# Fitting a minibinder to a Campylobacterales thiamine-binding protein domain

How does a small helical protein hold on to a surface that is oily in some places and charged in others? That is the problem posed by our target, a thiamine-binding protein domain-containing protein from Campylobacterales. Its site mixes aromatic rings, prolines and a methionine with charged side chains and exposed backbone, and any polar group we cover needs compensation for the water it loses.

Here is the target: MSLSVLVEFAMFPTSPDGRDGAGVSGGVSKIIDMIDKSGVPYKLTPMGTVFECGSMKDALGVIEKAYECLDDCERVYSSLKFDIRKDKSNRLTSKIASVEKTLGREVKH

And here is our starting minibinder, 71 residues long: GIEEIEREMRELLERIRRSDDNEELRELLGQVKMRVMAATALGASEDEMDRLLAILQAAEAQTDANMAANN

In silico complex, binder last:
């Protein structure tokens, strides 16, 4: 069966020596673009980005690529949380659908 | 400036300390992170950033504690 590695993380520059003027927002946008193009299920939240992978190797690979988007920065802050479950899959997709169903009925009416 | 951002972050931390609502906690922590990013864009010095990151780390720890207590 599969492994479900759910990752919540934030990563952003904390030095002014990143890219020109818009460097902080540009670096964060580059990370989000990388995650979108990777094809992993993901969601943006007020606290950061949540994504799901089928292995720890793939999850850590996404994190490494995120740092590569900021490798010209003198200082980077990041926080990571893992929720790892054996024999699970598609937790992010089903979690999002369940929340939307609840909020849609309760909020709209 | 940086002093105003620091003041705003400390206010957000106090709101986090008093909150028992997980959705509010997520929103407040997101706002703290946004202020660190704003301070970076404004060119905060290393000493200034150390102080702001300490506030962010306190906000992260408090958010985790409050969410654990709510569940």
């Amino acid at each position: 069966m599969s492994l479900s590695v759910l990752v919540e993380f934030a990563m952003f520059p904390t030095s002014p020596d990143g890219r020109d003027g818009a460097g902080v927002s540009g670096g964060v946008s580059k990370i989000i673009d990388m995650i979108d193009k990777s094809g992993v299920p993901y969601k943006l939240t007020p606290m950061g980005t949540v994504f799901e992978c089928g292995s720890m190797k793939d999850a850590l690979g996404v994190i490494e690529k995120a740092y590569e988007c900021l490798d010209d920065c003198e200082r980077v802050y990041s926080s990571l949380k893992f929720d790892i479950r054996k024999d699970k899959s598609n937790r992010l997709t089903s979690k999002i659908a369940s929340v939307e169903k609840t909020l849609g009925r309760e909020v709209k009416h | 400036g940086i002093e105003e951002i620091e003041r705003e972050m400390r206010e957000l931390l106090e709101r986090i300390r008093r909150s028992d609502d997980n959705e509010e906690l997520r929103e407040l922590l997101g706002q703290v992170k946004m202020r660190v990013m704003a301070a970076t864009a404004l060119g905060a010095s290393e000493d200034e950033m150390d102080r702001l990151l300490a506030i962010l780390q306190a906000a992260e720890a408090q958010t985790d504690a409050n969410m654990a207590a709510n569940n």

Every structure and outcome here is computed, not measured.

At the start, two of the binder's three helices meet the target. Helix 2 runs past the target's Pro46, Met47, Phe12 and Val24. Helix 3 lies against the target's Tyr77 and forms salt bridges with its Arg75 and Lys81. We build each design on the best one so far, which we call the current lead.

## Ala41 to Glu and Glu46 to His

With Ala41 to Glu and Glu46 to His, interaction with the target is predicted to be favoured. On helix 2, alanine only grazes the target's Val24, whereas glutamate rests against it and hydrogen bonds to its backbone. On helix 3, the old glutamate hardly reaches the target's Arg75, while histidine packs against and hydrogen bonds to both Glu74 and Arg75. The binder's Met49 also gains contact with that arginine.

Both positions acquire partners, so we cannot divide the credit. We carry both replacements forward.

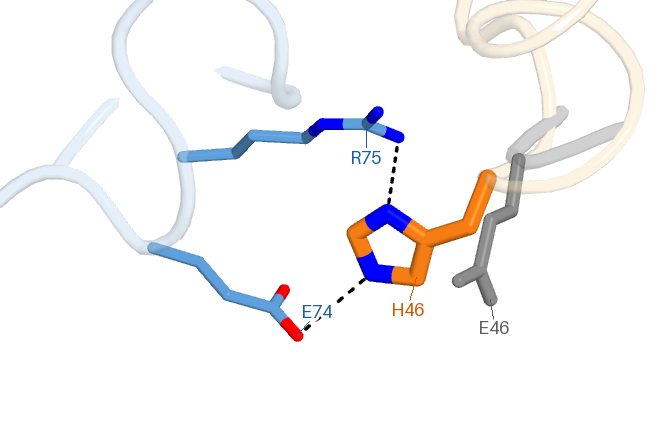
Glu46 to His beside the target's Glu74 and Arg75, with the old side chain gray, the new one orange and target residues blue. Throughout, dashed lines are the polar contacts of just the one model drawn; the text counts only contacts that most of the models share.

## Gly30 to Phe and Val36 to Glu

The design with Gly30 to Phe and Val36 to Glu, both on helix 2, is expected to associate far less readily than the current lead. Valine sits against the target's Phe12, but glutamate only skims that ring and Thr14. The new phenylalanine, for all its size, merely brushes the target's Pro46. Meanwhile the binder's Arg26 loses the target's Met47, and its Lys33 loses the target's Ala10 and Phe12.

A carboxylate is probably a poor partner for an aromatic face, and the bulky ring may displace its neighbours. We keep neither.

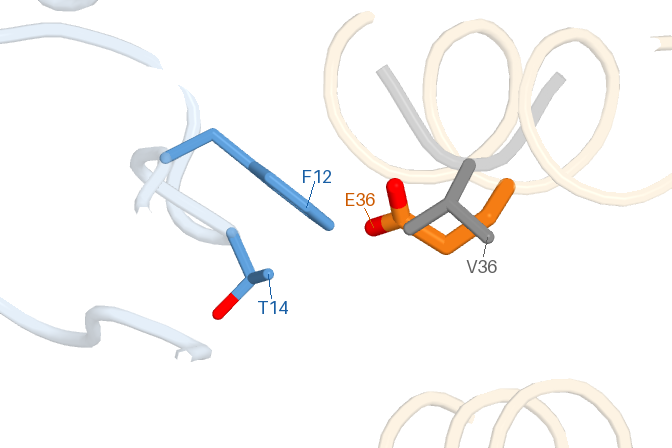
Val36 to Glu, with the target's Phe12 and Thr14.

## Leu29 to Gln and Met49 to Ile

If we change Leu29 to Gln and Met49 to Ile, predicted binding is better. Glutamine on helix 2 lies against the target's Met47, just as leucine does. Isoleucine on helix 3 keeps methionine's contact with the target's Arg75 but gives up Thr14, and the binder's Thr40 loses its hydrogen bond to the backbone of the target's Pro13.

Isoleucine has less flexibility to surrender on binding, which might help, but the contacts do not explain the gain. This design becomes the current lead.

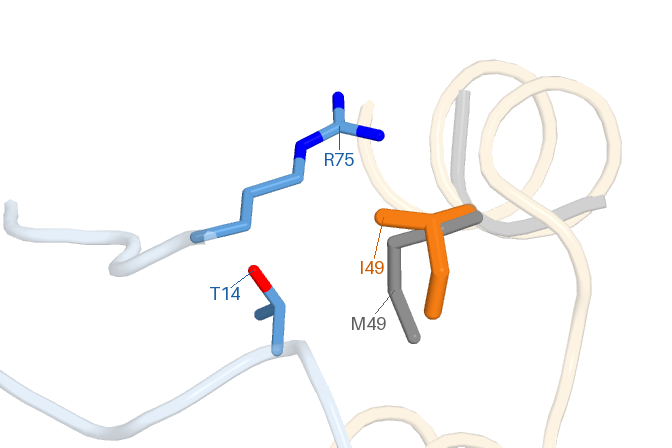
Met49 to Ile, with the target's Thr14 and Arg75.

## Gly30 to Ala and Leu53 to Ala

For Gly30 to Ala with Leu53 to Ala, modelled binding is lower. The added methyl at position 30 settles on the target's Pro46. Nearby, the binder's Lys33 gains a hydrogen bond to that proline's backbone but stops packing against the target's Ala10 and Met47. On helix 3, Ala53 still touches the target's Tyr77, though it presumably covers less of the ring than leucine does. Either change could be responsible, and we leave both behind.

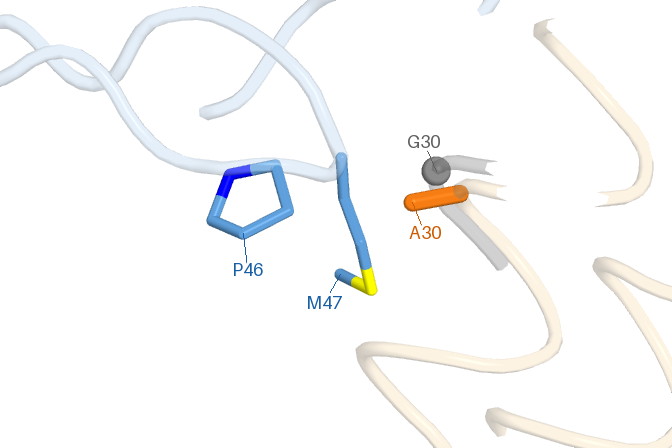
Gly30 to Ala, with the target's Pro46 and Met47.

## Lys33 to Asn

Our summary for Lys33 to Asn is a predicted improvement. Lysine stretches from helix 2 across the target's Ala10, Phe12 and Met47, and hydrogen bonds to the Met47 backbone. Asparagine keeps only the hydrogen bond.

Notice that a single replacement does better here while touching less. A reasonable inference is that a short, neutral amide satisfies the backbone without the cost of bringing a flexible, charged chain into nonpolar surroundings. Asn33 joins the current lead.

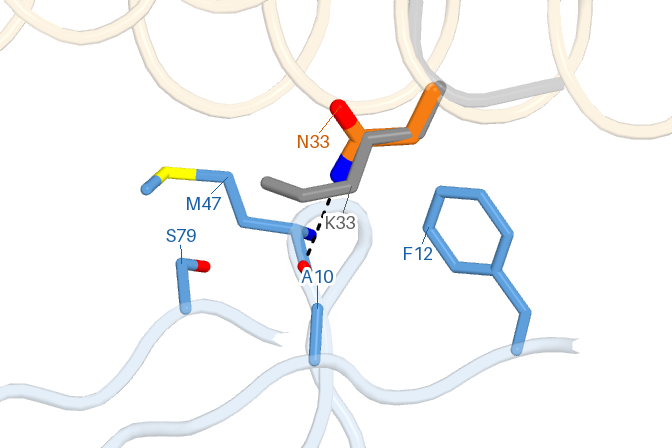
Lys33 to Asn, with the target's Ala10, Phe12, Met47 and Ser79.

## Asp47 to Ala

Under Asp47 to Ala, the computed interaction is essentially unaffected. This position on the binder's helix 3 makes no lasting contact with either side chain, so removing its charge apparently costs the interface little. We stay with aspartate.

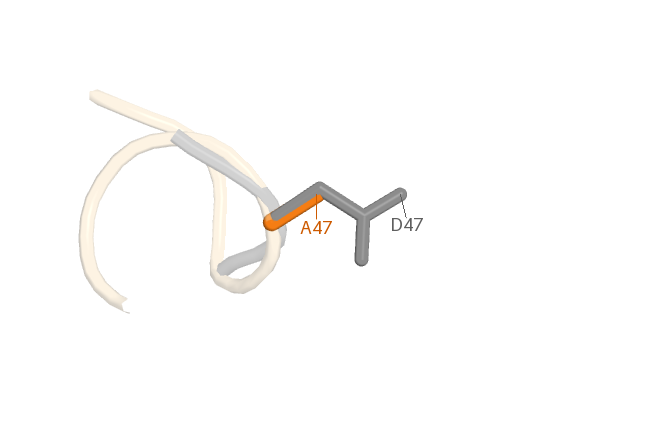
Asp47 to Ala, with no target residue near enough to draw.

## Ile49 to Arg

With Ile49 to Arg, binder and target are predicted to associate much less readily. Isoleucine lies against the target's Arg75, and the replacement puts a second positive charge close to it. The new arginine does hydrogen bond to the backbone of the target's Thr14, and the binder's Arg26 gains a salt bridge to the target's Glu8. But the binder's His46 loses its hold on the target's Glu74, along with its backbone hydrogen bond to Arg75.

Repulsion probably unsettles this corner by more than the new bonds can repay. Isoleucine stays.

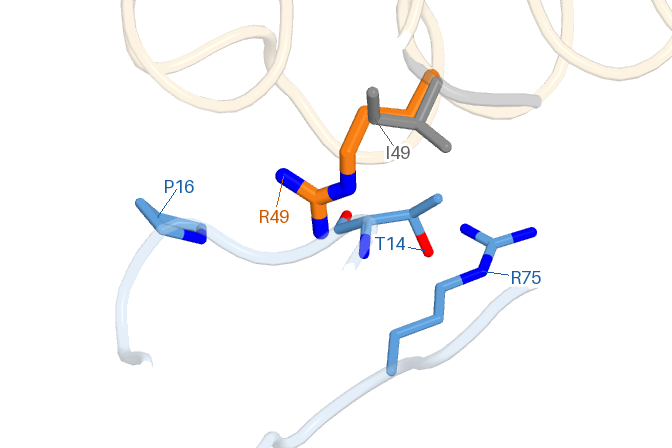
Ile49 to Arg, with the target's Thr14, Pro16 and Arg75.

## Glu27 to Gln and Thr40 to Val

If we change Glu27 to Gln and Thr40 to Val, binding is expected to be comparable. Both helix 2 positions keep their target partners: Pro46 for position 27, and Thr14, Ser15 and Val24 for position 40. Valine has nearly the shape of threonine, whose hydrogen bond to the target is already gone in the current lead, so shape may be what counts. Neither replacement is adopted.

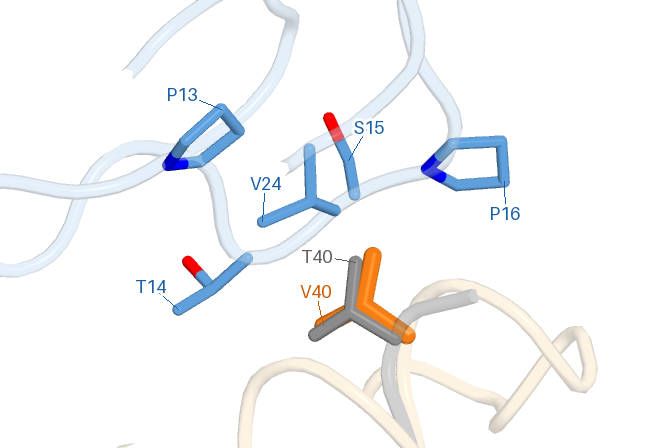
Thr40 to Val, with the target's Pro13, Thr14, Ser15, Pro16 and Val24.

## Val32 to Ile and His46 to Glu

For Val32 to Ile with His46 to Glu, predicted binding is lower. Position 32 on helix 2 has no stable contact before or after. Returning position 46 to glutamate trades histidine's packing and hydrogen bonds with the target's Glu74 and Arg75 for a glancing touch on Arg75. The binder's Ile49 loses that arginine too.

You might expect an acid to suit an arginine, but the target's neighbouring Glu74 may repel it. The contacts point to position 46, although it is not changed alone. The current lead stands.

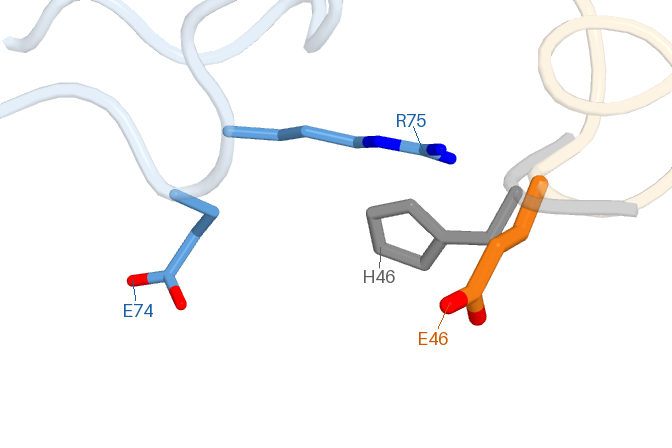
His46 to Glu, with the target's Glu74 and Arg75.

## Glu27 to Val

Glu27 to Val amounts to a neutral change in the prediction. Valine leans on the target's Pro46 as glutamate does, suggesting that this helix 2 contact needs a little hydrocarbon and no particular charge. We retain glutamate.

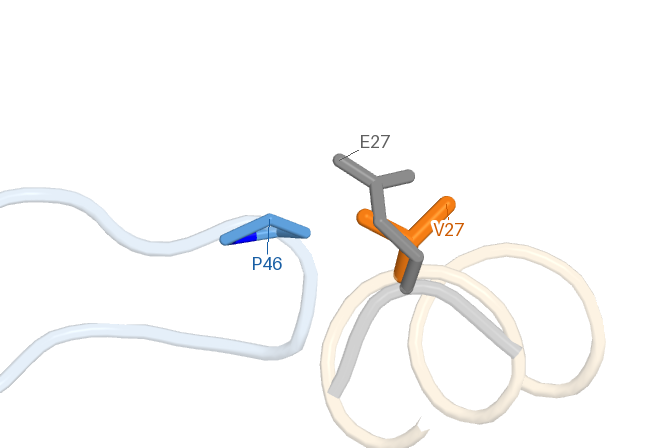
Glu27 to Val, with the target's Pro46.

## Met37 to Leu and Glu41 to Met

With Met37 to Leu and Glu41 to Met, the modelled interaction is strongly disfavoured. Met37 spans the target's Phe12 and Val24 from helix 2, whereas leucine reaches only Val24. Position 41 touches that valine with either side chain, and the glutamate's earlier hydrogen bond is already absent. The binder's Thr40 also loses the valine, while its His46 picks up the target's Pro16.

Methionine's longer, unbranched chain may be needed to bridge this patch, though we cannot rule out a cost at position 41. We take neither replacement.

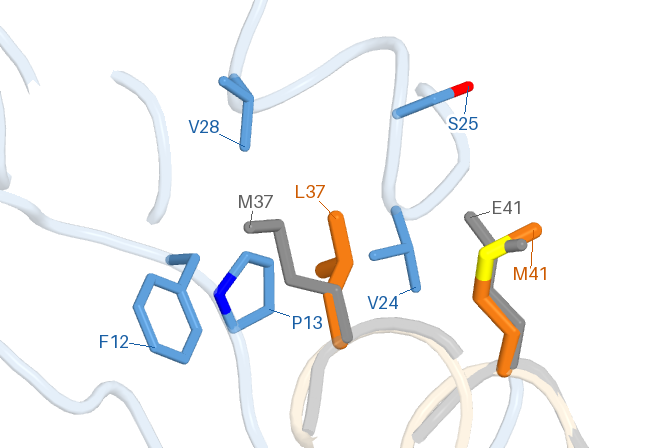
Met37 to Leu and Glu41 to Met, with the target's Phe12, Pro13, Val24, Ser25 and Val28.

## Glu3 to Pro and Arg18 to Ala

The design carrying Glu3 to Pro and Arg18 to Ala is expected to associate about as readily as the current lead. Both positions lie on helix 1, without sustained target contact before or after. Proline can break a helix, but is often tolerated in the first turn. We set both aside.

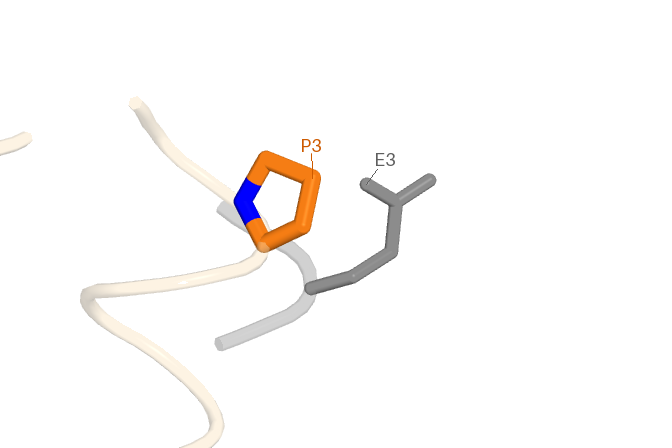
Glu3 to Pro, with no target residue within drawing distance.

## Glu27 to Gln

If Glu27 to Gln is made alone, computed binding is comparable. The amide rests on the target's Pro46 just as the acid does. Together with the valine result, this suggests that charge matters little here, and the current lead is unchanged.

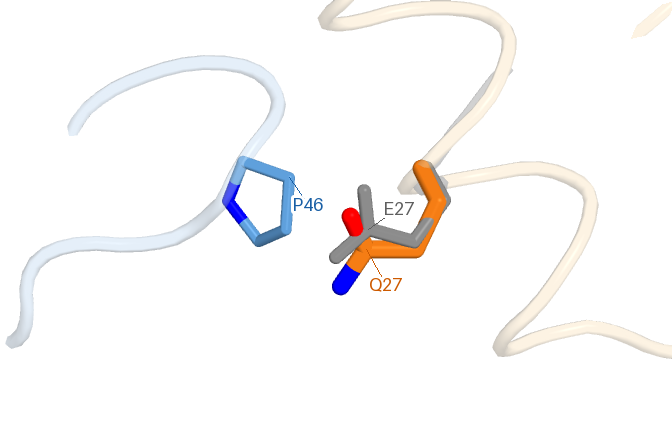
Glu27 to Gln, with the target's Pro46.

## Glu14 to Ala

For Glu14 to Ala, predicted binding holds steady. Neither side chain on the binder's helix 1 keeps in touch with the target, so there is no contact to gain or lose. Glutamate remains.

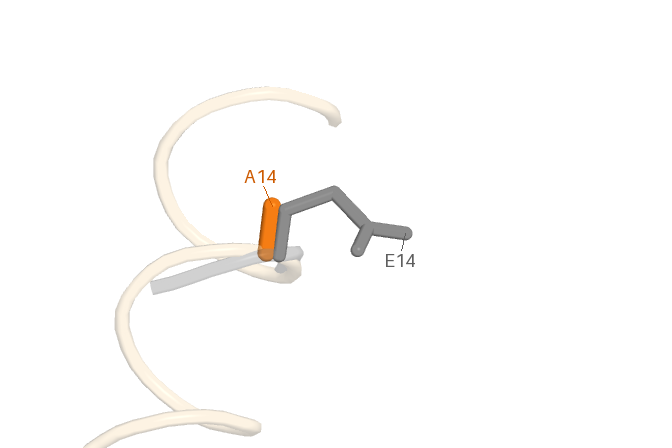
Glu14 to Ala, with no target residue close enough to show.

## Gly1 to Ser and Asn33 to Arg

The summary for Gly1 to Ser with Asn33 to Arg is a predicted setback. The binder's first residue has no persistent contact either way. Arginine keeps asparagine's hydrogen bond to the backbone of the target's Met47, adds one to the Pro46 backbone, and lies across Phe12 and Met47.

Again, more contact at position 33 accompanies a poorer result. As with lysine, burying a long cation may be too costly, although this pair does not isolate the arginine. We keep the current lead.

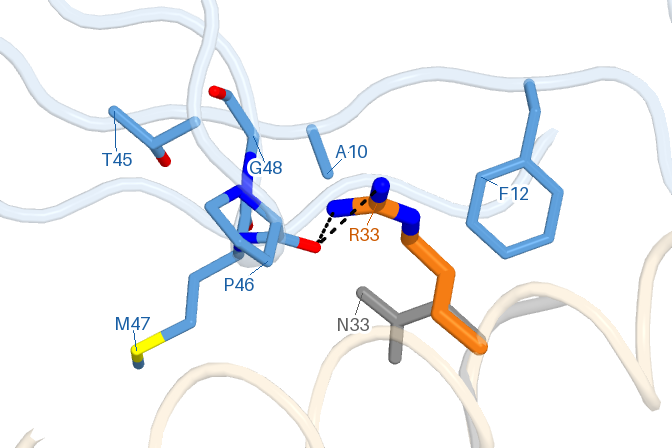
Asn33 to Arg, with target residues including Ala10, Phe12, Pro46 and Met47.

## Thr40 to Val and Gln57 to Phe

Under Thr40 to Val and Gln57 to Phe, interaction is predicted to be heavily disfavoured. Valine retains the target's Thr14, Ser15 and Val24 and adds Pro16. On helix 3, phenylalanine meets the target's Tyr77, as glutamine does.

These contacts do not account for the loss. Since Val40 is tolerated in an earlier design, suspicion falls on Phe57, whose rigid ring may fit poorly among the side chains around the tyrosine. Neither goes forward.

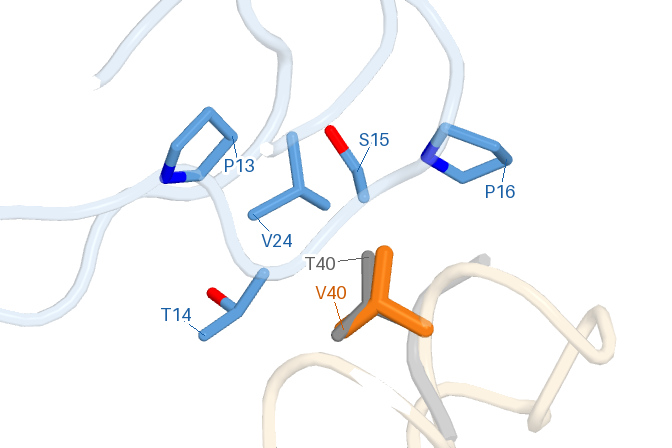
Thr40 to Val, beside the target's Pro13, Thr14, Ser15, Pro16 and Val24.

## What this target asks of a binder

The best design overall combines Leu29 to Gln, Lys33 to Asn, Ala41 to Glu, Glu46 to His and Met49 to Ile. Its predicted binding is far better than the starting design's, and its interface is modelled with confidence.

Here is its sequence: GIEEIEREMRELLERIRRSDDNEELRELQGQVNMRVMAATELGASHDEIDRLLAILQAAEAQTDANMAANN

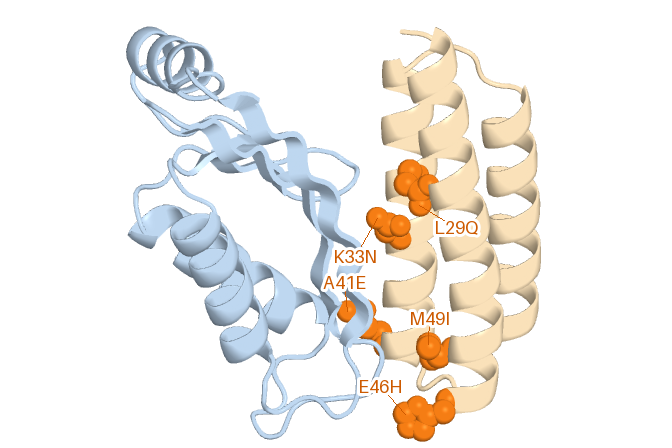
The whole final complex, with the target pale blue, the binder pale orange and side chains that differ from the start as orange spheres.

On the binder's helix 2, the predictions favour nonpolar Val36 and Met37 against the target's Phe12, with the methionine also reaching Val24. The binder's Thr40 and Glu41 help cover that valine. Beside the target's Met47, they favour a short, neutral hydrogen bonder at position 33, with the binder's Arg26 and Gln29 packing alongside.

On helix 3, they favour His46 against the target's Glu74 and Arg75, and an uncharged side chain such as Ile49 beside that arginine. The binder's Leu53, Leu56, Gln57 and Glu60 surround the target's Tyr77. Its Asp50 and Asp64 form salt bridges to the target's Arg75 and Lys81, though no design tests them. Binder positions 27 and 47 and the sampled sites on helix 1 appear tolerant.

The predictions argue against a positive charge beside the target's Arg75 and a long cation at binder position 33. Less certainly, because the replacements come in pairs, they discourage an acid at 36 or 46, a shorter side chain at 37 or 53, a larger one at 30, and an aromatic ring at 57.